Mutations in a nanobody against a DUF2787 family protein

The target was a DUF2787 family protein from Vibrionaceae, or possibly one domain of it: MTPQLLHPPHLNIAPELSSVLTRQLHRADHITTKLAISFNHQDYFHTRLGPHPTEIQLERKPKDNLWHLCLIASFAYEDPTSSNLDVELLFDSIKKQFYQPDIGYCEIEQPKVQLLFQAWQSAFISLLNNHQFDEINLTIIKYHIDTTDHALCIKP

The starting binder was a nanobody (VHH): QVQLVESGGGSAQPGGSLRLSCAVSGSIFFIENLGWFRQAPGKQRELVARISKFEGKINYADSVKGRFTISRDNGWNTVYLQSNSLKPEDSAVYYCNVRALSDGSYKMQDYWGQGTQVTVSS

Co-folded model of the target and the binder:
């Protein structure tokens, strides 16, 4: 079953990003219904320089190959001496909201948010193409197991 | 609403072992750090062990290295602390901690359990 990304109506996902996400979705088993893909540059945690950590969360209905974008978030240290990461940018496709610490919440469809998303996406794709993320992790958030199916998935 | 529930505390003899568990639940978008802190009477709360999701590494306080082991489940819903070779100095209230982004706020916050007492007889 080949995973497909349903593009959200409120964010224009470029083909390059859609392709990267679809490749990562192949790593999920058939019972996974929600997951996170984390993009990291390990030196950032030591130097505070380089690409910021990014997480993209996706979900699907049980037994479906069509994945929906839930959120895109980037993170940064609050100041040069802080050991704590916090949200830098967050696009919530489910609630249709954008968050940024200096601004707070606003609607994702606002023109300024749409321009910011395009700028972010262009920069993110450039980082991907230049292999600037040295670690891409997949974390499973939800599973679906059909408890009424006595011939449970016994195929590893 | 994020909730953390610790279990596994109690009394031990010097050289003994205890295994602490913490169940993490609630509307969480993202977990940055998951771990254990402790506080003895009259002392400041101190880090014991932490798993960092982004850094992909485990940090231990110097006082527990080689004796304590932190672990987690694959879903980041449970964190464990295997505490071996216990000393009277390990006596404290142990708190589960998560630094996370919750559904009700887009700001990373620290969440704490209520704590579980560990007592090692002197």
């Amino acid at each position: 079953m080949t995973p497909q990304l349903l593009h959200p109506p409120h964010l224009n996902i470029a083909p390059e990003l859609s392709s990267v996400l679809t490749r990562q979705l192949h790593r999920a088993d058939h019972i996974t219904t929600k997951l996170a893909i984390s993009f990291n540059h390990q030196d950032y945690f030591h130097t505070r320089l380089g690409p910021h950590p990014t997480e993209i969360q996706l979900e699907r209905k049980p037994k479906d190959n069509l994945w929906h974008l839930c959120l895109i978030a980037s993170f940064a240290y609050e100041d040069p001496t802080s050991s704590n990461l916090d949200v830098e940018l967050l696009f919530d496709s489910i609630k249709k909201q954008f968050y940024q610490p200096d601004i707070g919440y606003c609607e994702i469809e606002q023109p300024k948010v749409q321009l910011l998303f395009q700028a972010w996406q262009s920069a993110f794709i450039s980082l991907l193409n230049n292999h600037q993320f040295d670690e891409i992790n997949l974390t499973i958030i939800k599973y679906h197991i059909d408890t009424t199916d006595h011939a449970l998935c016994i195929k590893p | 609403q994020v909730q953390l529930v610790e279990s596994g505390g109690g009394s031990a003899q010097p050289g003994g072992s205890l295994r602490l568990s913490c169940a993490v639940s609630g509307s969480i978008f993202f977990i940055e750090n998951l771990g254990w802190f402790r506080q003895a009477p009259g002392k400041q709360r101190e880090l014991v062990a932490r798993i960092s999701k982004f850094e992909g590494k485990i940090n231990y306080a110097d006082s527990v290295k080689g004796r304590f082991t932190i672990s987690r489940d694959n879903g980041w819903n449970t964190v464990y602390l295997q505490s071996n070779s216990l000393k009277p100095e390990d006596s404290a209230v142990y708190y589960c901690n998560v630094r996370a982004l919750s559904d009700g706020s887009y700001k990373m916050q620290d969440y704490w359990g209520q704590g579980t007492q560990v007592t090692v007889s002197s």

Residues are numbered sequentially along each chain, not by an antibody scheme. Nothing here was measured; all structures and outcomes are predictions.

The site lay mostly on the target's strands. The binder's CDR1 and CDR2 covered a hydrophobic patch formed by target F45, P53, L71, F75 and L85, with the acidic target E55 alongside. CDR3 ran along target N84 to V87 and reached K95, Y99 and Y105. Both chains had a glutamate at position 55. Each step was made on the best design so far, the baseline, and compared with it.

Step 1. The mutation was N33R in CDR1, where the asparagine had made no lasting contact with the target. Relative to the baseline, it strengthened the predicted association and was carried forward. The arginine formed a hydrogen bond to target N84, probably because its length brought a donor within reach of that polar loop.

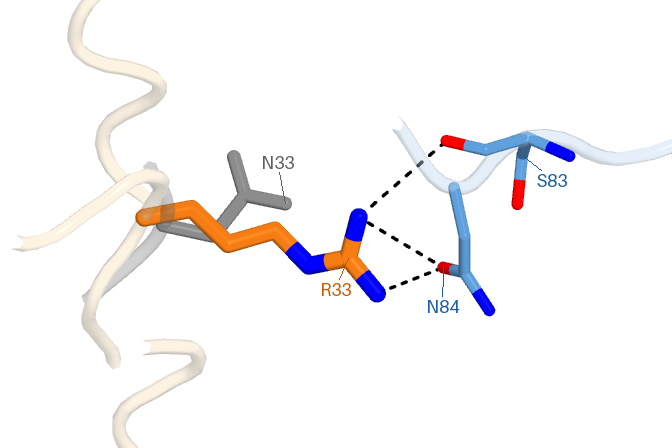
N33R beside target S83 and N84, with the old side chain gray, the new one orange and target residues blue. Each close-up shows one of several predicted models, with close polar atoms joined by dashes; some don't hold up in repeat predictions, and the text doesn't count them.

Step 2. R33W replaced the arginine that bonded to target N84. In simulations of the complex, the variant was predicted to bind far less favorably than the baseline, so R33 stayed. Tryptophan only grazed N84. Binder E32 gained contacts with target N84 and L85, but binder F54 lost target F75 and binder D103 lost its salt bridge to K95. The rigid ring may have disturbed how the whole nanobody sat.

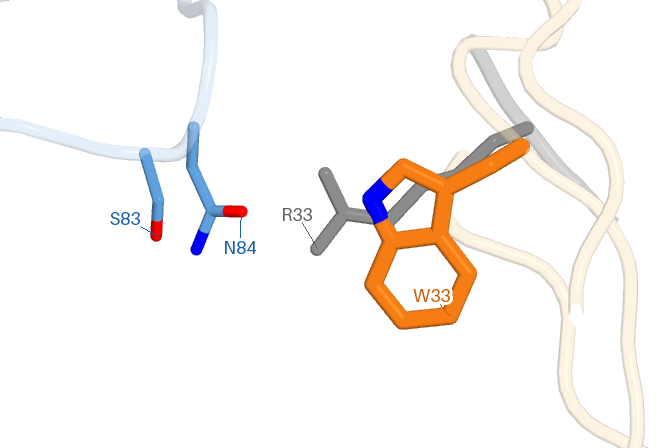
R33W beside target S83 and N84.

Step 3. F30I and K53R came together. Binder F30 had rested against target E55 and F75, and K53 had formed a salt bridge with the same glutamate. Predicted affinity rose, and both mutations joined the baseline. Isoleucine kept the ring's partners, while arginine kept the bridge and added a hydrogen bond to target S38, although the backbone of binder F54 released target Q42. Arginine's ability to engage several acceptors may have helped, but neither mutation was tested alone.

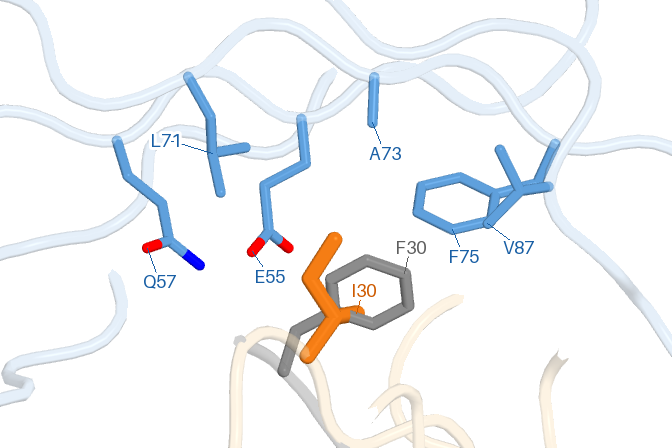
F30I among target E55, Q57, L71, A73, F75 and V87.

Step 4. The binder was altered by F54Y. Its phenylalanine had nestled among target F45, P53, F75 and L85, with its backbone bonded to N40. The modelled grip stayed about as it was, and F54 was retained. Tyrosine kept most of the hydrophobic partners and hydrogen-bonded to target E55, while binder R53 lost S38. The pocket seemed to accept either ring, with no net benefit from the hydroxyl.

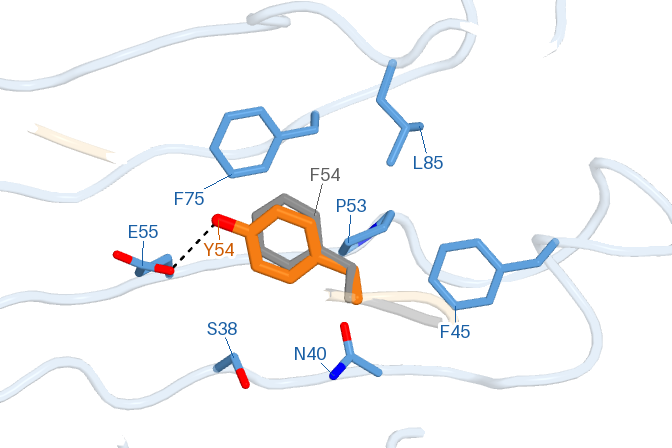
F54Y among target S38, N40, F45, P53, E55, F75 and L85.

Step 5. F54T replaced the same ring, and E55M replaced the neighboring binder glutamate, which had lain against target F45, hydrogen-bonded to H46 and engaged Q42 through its backbone. The pair greatly weakened the predicted association and was dropped. Threonine retained only target L85, and methionine only F45. An underfilled pocket and the missing polar bonds could both have contributed.

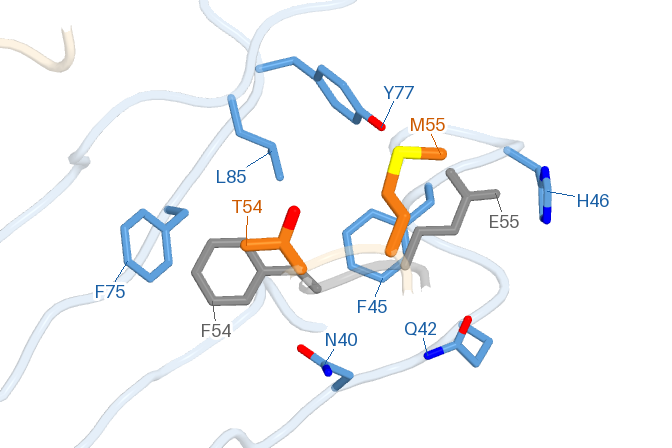
F54T and E55M near target N40, Q42, F45, H46, F75 and L85.

Step 6. R53P and F54L changed the arginine that held target S38 and E55 and the ring that filled the pocket. The variant was predicted to bind less favorably, and the baseline stood. Proline merely brushed target S38 and N137. Leucine kept the backbone bond to N40 and touched target E55 and F75, but missed F45, P53 and L85. The lost salt bridge and poorer fit probably outweighed new contacts elsewhere, such as binder N74 against target I140.

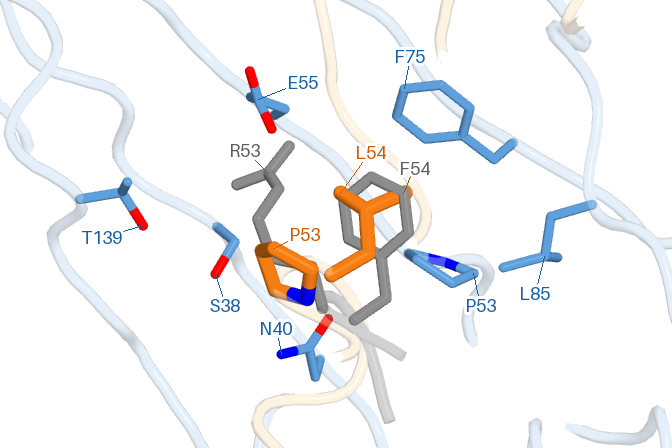
R53P and F54L near target S38, N40, P53, E55, F75 and L85.

Step 7. R53V again removed the partner of target S38 and E55, this time with Y106S in CDR3. That tyrosine had lain against target L90, Y99 and Y105 and hydrogen-bonded to Q97. Computed affinity fell, and neither mutation was kept. Valine found no stable partner, serine held only target Y99, and binder K107 lost its salt bridge to D86. Either shortened side chain could have accounted for the decline.

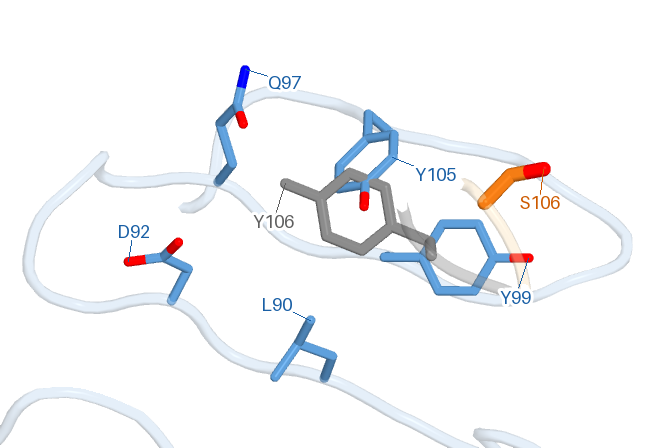
Y106S facing target L90, D92, Q97, Y99 and Y105.

Step 8. The binder received I30H and R99T. I30 had touched target E55 and F75, while R99 had paired with target E78, leaned on N84 and bonded to the backbone of L85. The predicted grip loosened sharply, and the variant was set aside. Histidine kept the isoleucine's partners and added a hydrogen bond to target E55, whereas threonine made no lasting contact. That pointed toward the missing arginine, although a polar histidine beside F75 may also have been costly.

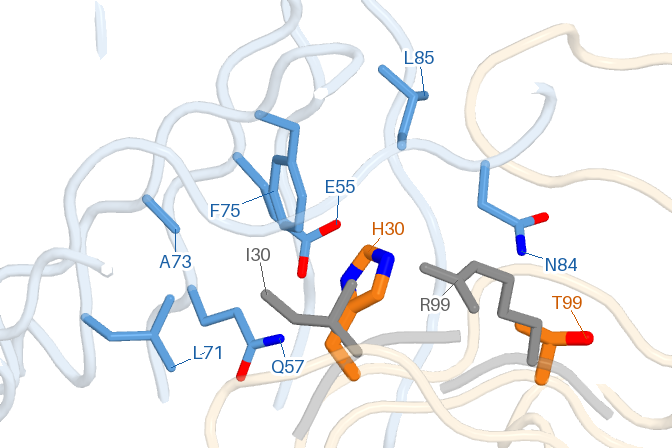
I30H and R99T near target E55, L71, F75, N84 and L85.

Step 9. E55L and Y106M replaced the binder glutamate at target Q42, F45 and H46 and the tyrosine at target L90, Q97, Y99 and Y105. Together they weakened the modelled association severely and were discarded. Leucine kept only F45, methionine hardly engaged the target, and binder R99 lost its bridge to E78. A flexible chain was probably a poor substitute for a flat ring on this aromatic surface, but its share of the loss was not isolated.

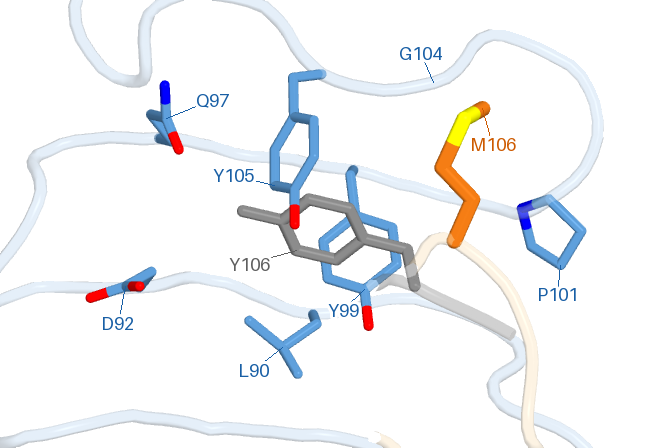
Y106M near target L90, Q97, Y99, P101, G104 and Y105.

Step 10. E55L was made alone, at the binder residue that touched target Q42, F45 and H46. The variant was computed to bind far less favorably than the baseline, so the glutamate stayed. Leucine still lay against F45, but the hydrogen bonds to Q42 and H46 disappeared, with no change elsewhere. This mutation was thus enough for a large loss, suggesting that the position needed polarity or charge as well as hydrophobic contact.

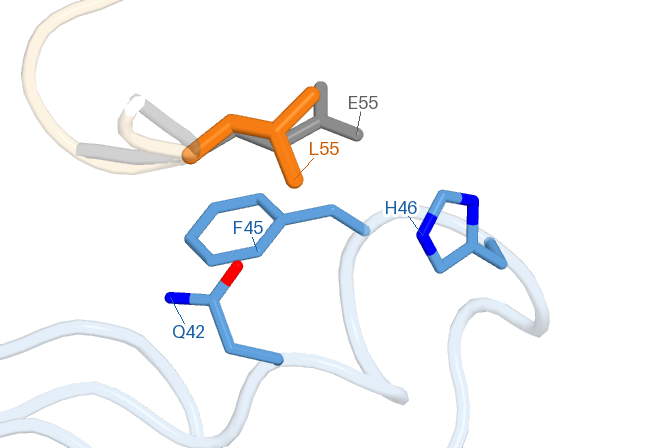
Binder E55L beside target Q42, F45 and H46.

Step 11. F54E put a carboxylate in place of the ring that sat among target F45, P53, F75 and L85. Predicted affinity fell steeply, and the mutation was rejected. The new glutamate only skimmed target N40, binder E55 lost Q42 and F45, and binder R99 lost E78. Burying a charge in a hydrophobic pocket near target E55 would be expensive, which probably explains why the binder shifted.

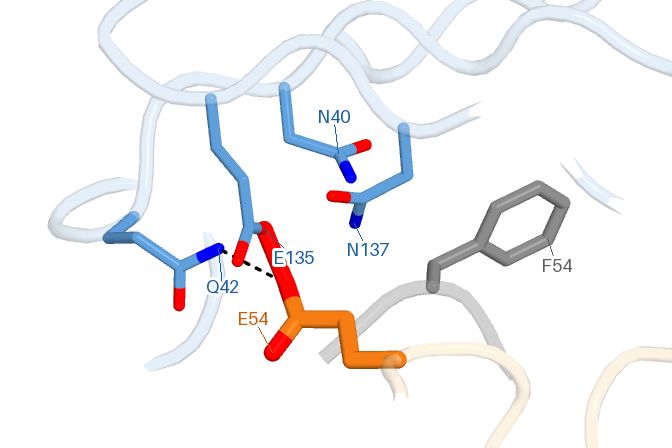
F54E near target N40, Q42, E135 and N137, with the old binder laid onto the new pose.

Step 12. R33N restored the original asparagine and came with G104W. Binder R33 had bonded to target N84 and the backbone of S83, while G104 had scarcely met target K95. The computed grip was essentially unchanged, and the baseline was kept. Neither new residue held the target steadily, and binder D103 lost its bridge to K95, but binder E32 and R53 gained hydrogen bonds to target L85 and T139, respectively. These may have compensated, so the advantage of R33 appeared to depend on context.

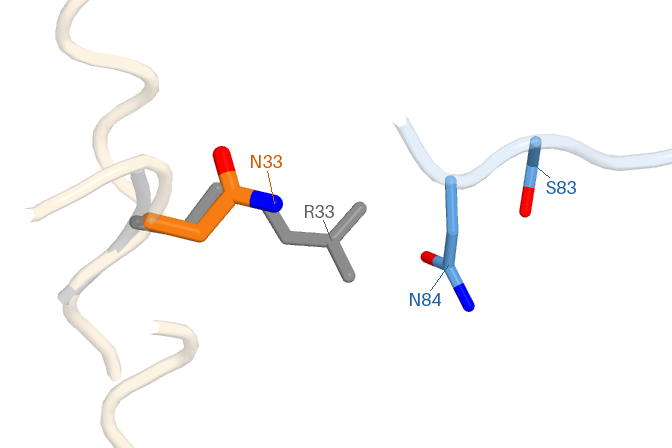
R33N beside target S83 and N84.

Step 13. F54R changed the pocket ring, and D103Y changed the binder aspartate that paired with target K95. Relative to the baseline, they weakened the predicted association and were not adopted. Arginine lay against target F45 and F75 and formed a salt bridge with target E55, but gave up P53 and L85. Tyrosine touched K95 without the charge pairing. Arginine's long, partly hydrophobic chain may have stood in for some of the ring, though the two effects could not be separated.

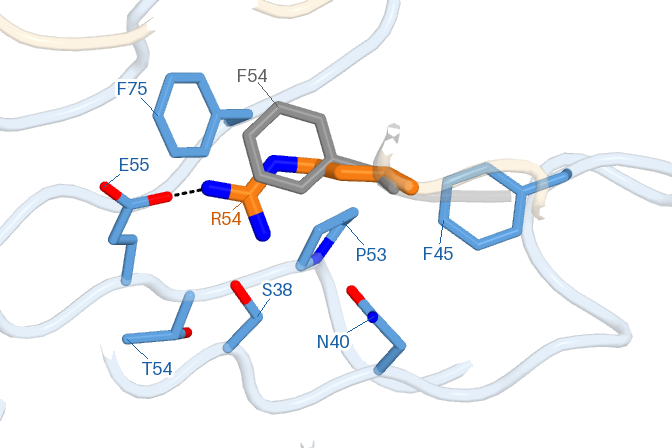
F54R among target S38, N40, F45, P53, E55 and F75.

Step 14. F54S and E55G shortened the binder's pocket residue and its neighbor at target Q42, F45 and H46. From the simulations, this variant was expected to bind much less favorably, leaving the baseline in place. Serine touched only F45, glycine made glancing contact with Q42 and F45, and binder R53 lost S38. CDR2 probably had too little bulk left to cover the patch, and glycine may also have made it more flexible.

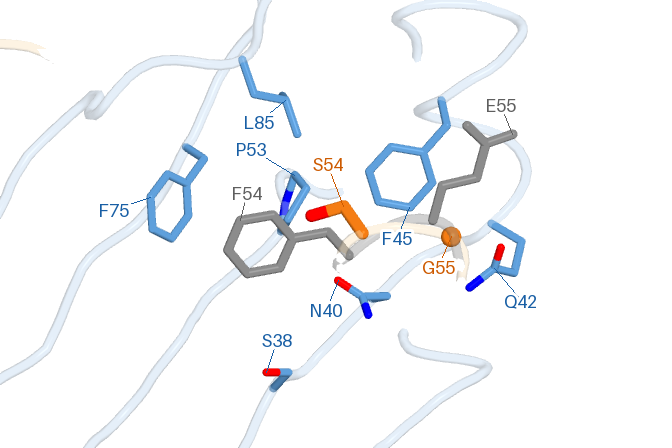
F54S and E55G near target S38, Q42, F45, P53, F75 and L85.

Step 15. E55M and Y106L replaced the binder glutamate beside target Q42, F45 and H46 and the tyrosine spanning target L90, Q97, Y99 and Y105. Expected affinity dropped a long way, and both were discarded. Methionine kept only F45. Leucine held Y99 and Y105 but lost L90 and the bond to Q97, and binder K107 parted from D86. Given step 10, losing the glutamate may have been sufficient, leaving the cost of Y106L uncertain.

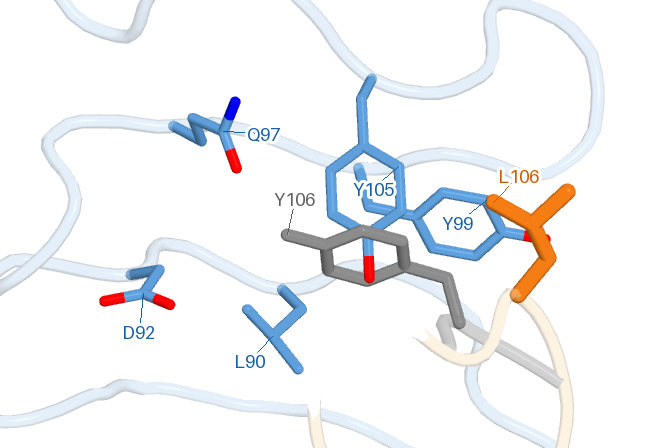
Y106L facing target L90, D92, Q97, Y99 and Y105.

Step 16. CDR1 was altered by F29L and E32T. Binder F29 had touched target L71 and bonded through its backbone to Q57, while E32 had rested on target L85. The modelled grip tightened, and the pair entered the baseline. Leucine preserved the ring's contacts, and threonine only grazed target F75. Binder F54 gained target S38, and the backbone of binder D103 bonded to K95, though its charge came close to the acidic target D92. The CDR2 backbone bonds to N40 and Q42 were lost, as was the bridge from binder K107 to D86. These mixed changes did not clearly explain the gain.

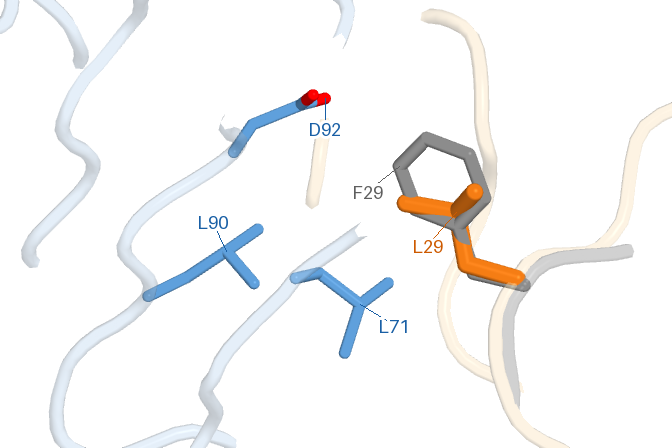
F29L near target L71, L90 and D92.

Step 17. R99K and S105I were made in CDR3. The arginine had engaged target E78, N84 and the backbone of L85, whereas the serine had only brushed target Y99. The pair weakened the computed association and was dropped. Lysine hardly reached N84, isoleucine had no consistent partner, and binder R33 lost its bond to N84. Positive charge alone seemed insufficient at position 99, perhaps because lysine lacks arginine's broad array of donors, although S105I may have contributed.

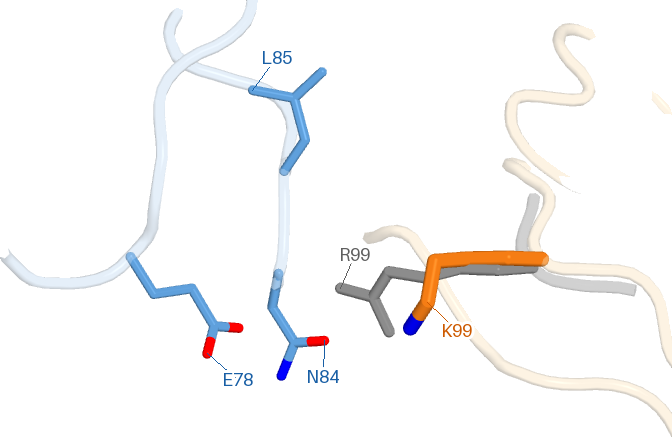
R99K beside target E78, N84 and L85.

Step 18. I58T changed a CDR2 residue with no regular target contact, and K107R changed a lysine that by then only skimmed target Y99. The variant was predicted to bind less favorably than the baseline and was not kept. Threonine stayed out of contact, arginine lightly touched target D86 and Y99, and the backbone of binder M108 gained a bond to D86. The contacts did not account for the loss.

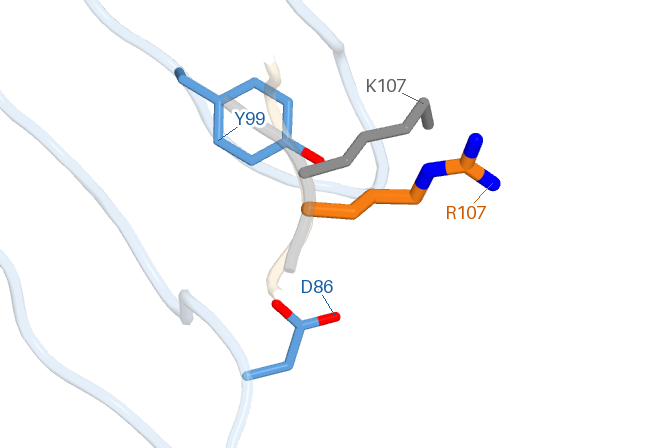
K107R near target D86 and Y99.

The best design was the one from step 16, which carried F29L, F30I, E32T, N33R and K53R: QVQLVESGGGSAQPGGSLRLSCAVSGSILIITRLGWFRQAPGKQRELVARISRFEGKINYADSVKGRFTISRDNGWNTVYLQSNSLKPEDSAVYYCNVRALSDGSYKMQDYWGQGTQVTVSS

It was predicted to bind far better than the starting nanobody, and its interface was modelled with confidence.

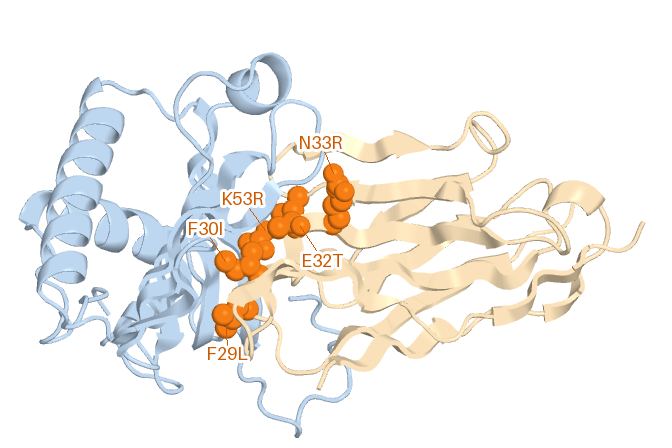
The final complex, with the target pale blue, the binder pale orange and side chains that differ from the start as orange spheres.

The predictions favored a CDR2 with an aromatic ring at binder position 54, phenylalanine or tyrosine, in the pocket lined by target F45, P53 and F75. They favored arginine at 53, paired with target E55, and glutamate at binder 55, against target F45. Every variant lacking that glutamate fared far worse, although its hydrogen bonds were absent from the final model and so may not be the whole explanation.

In CDR3, the preferred designs kept arginine at 99 for target E78, N84 and L85, aspartate at 103 for target K95, and tyrosine at 106 for the surface around target Q97, Y99 and Y105, though the evidence for each came from paired mutations. In CDR1, aliphatic side chains at 29 and 30 sufficed to cover target L71 and F75, and arginine at 33 offered a context-dependent benefit at S83 and N84. The predictions argued against tryptophan at binder 33, an acid at 54 and leucine at 55, and less directly against small residues at 54 or replacing R99, even with lysine.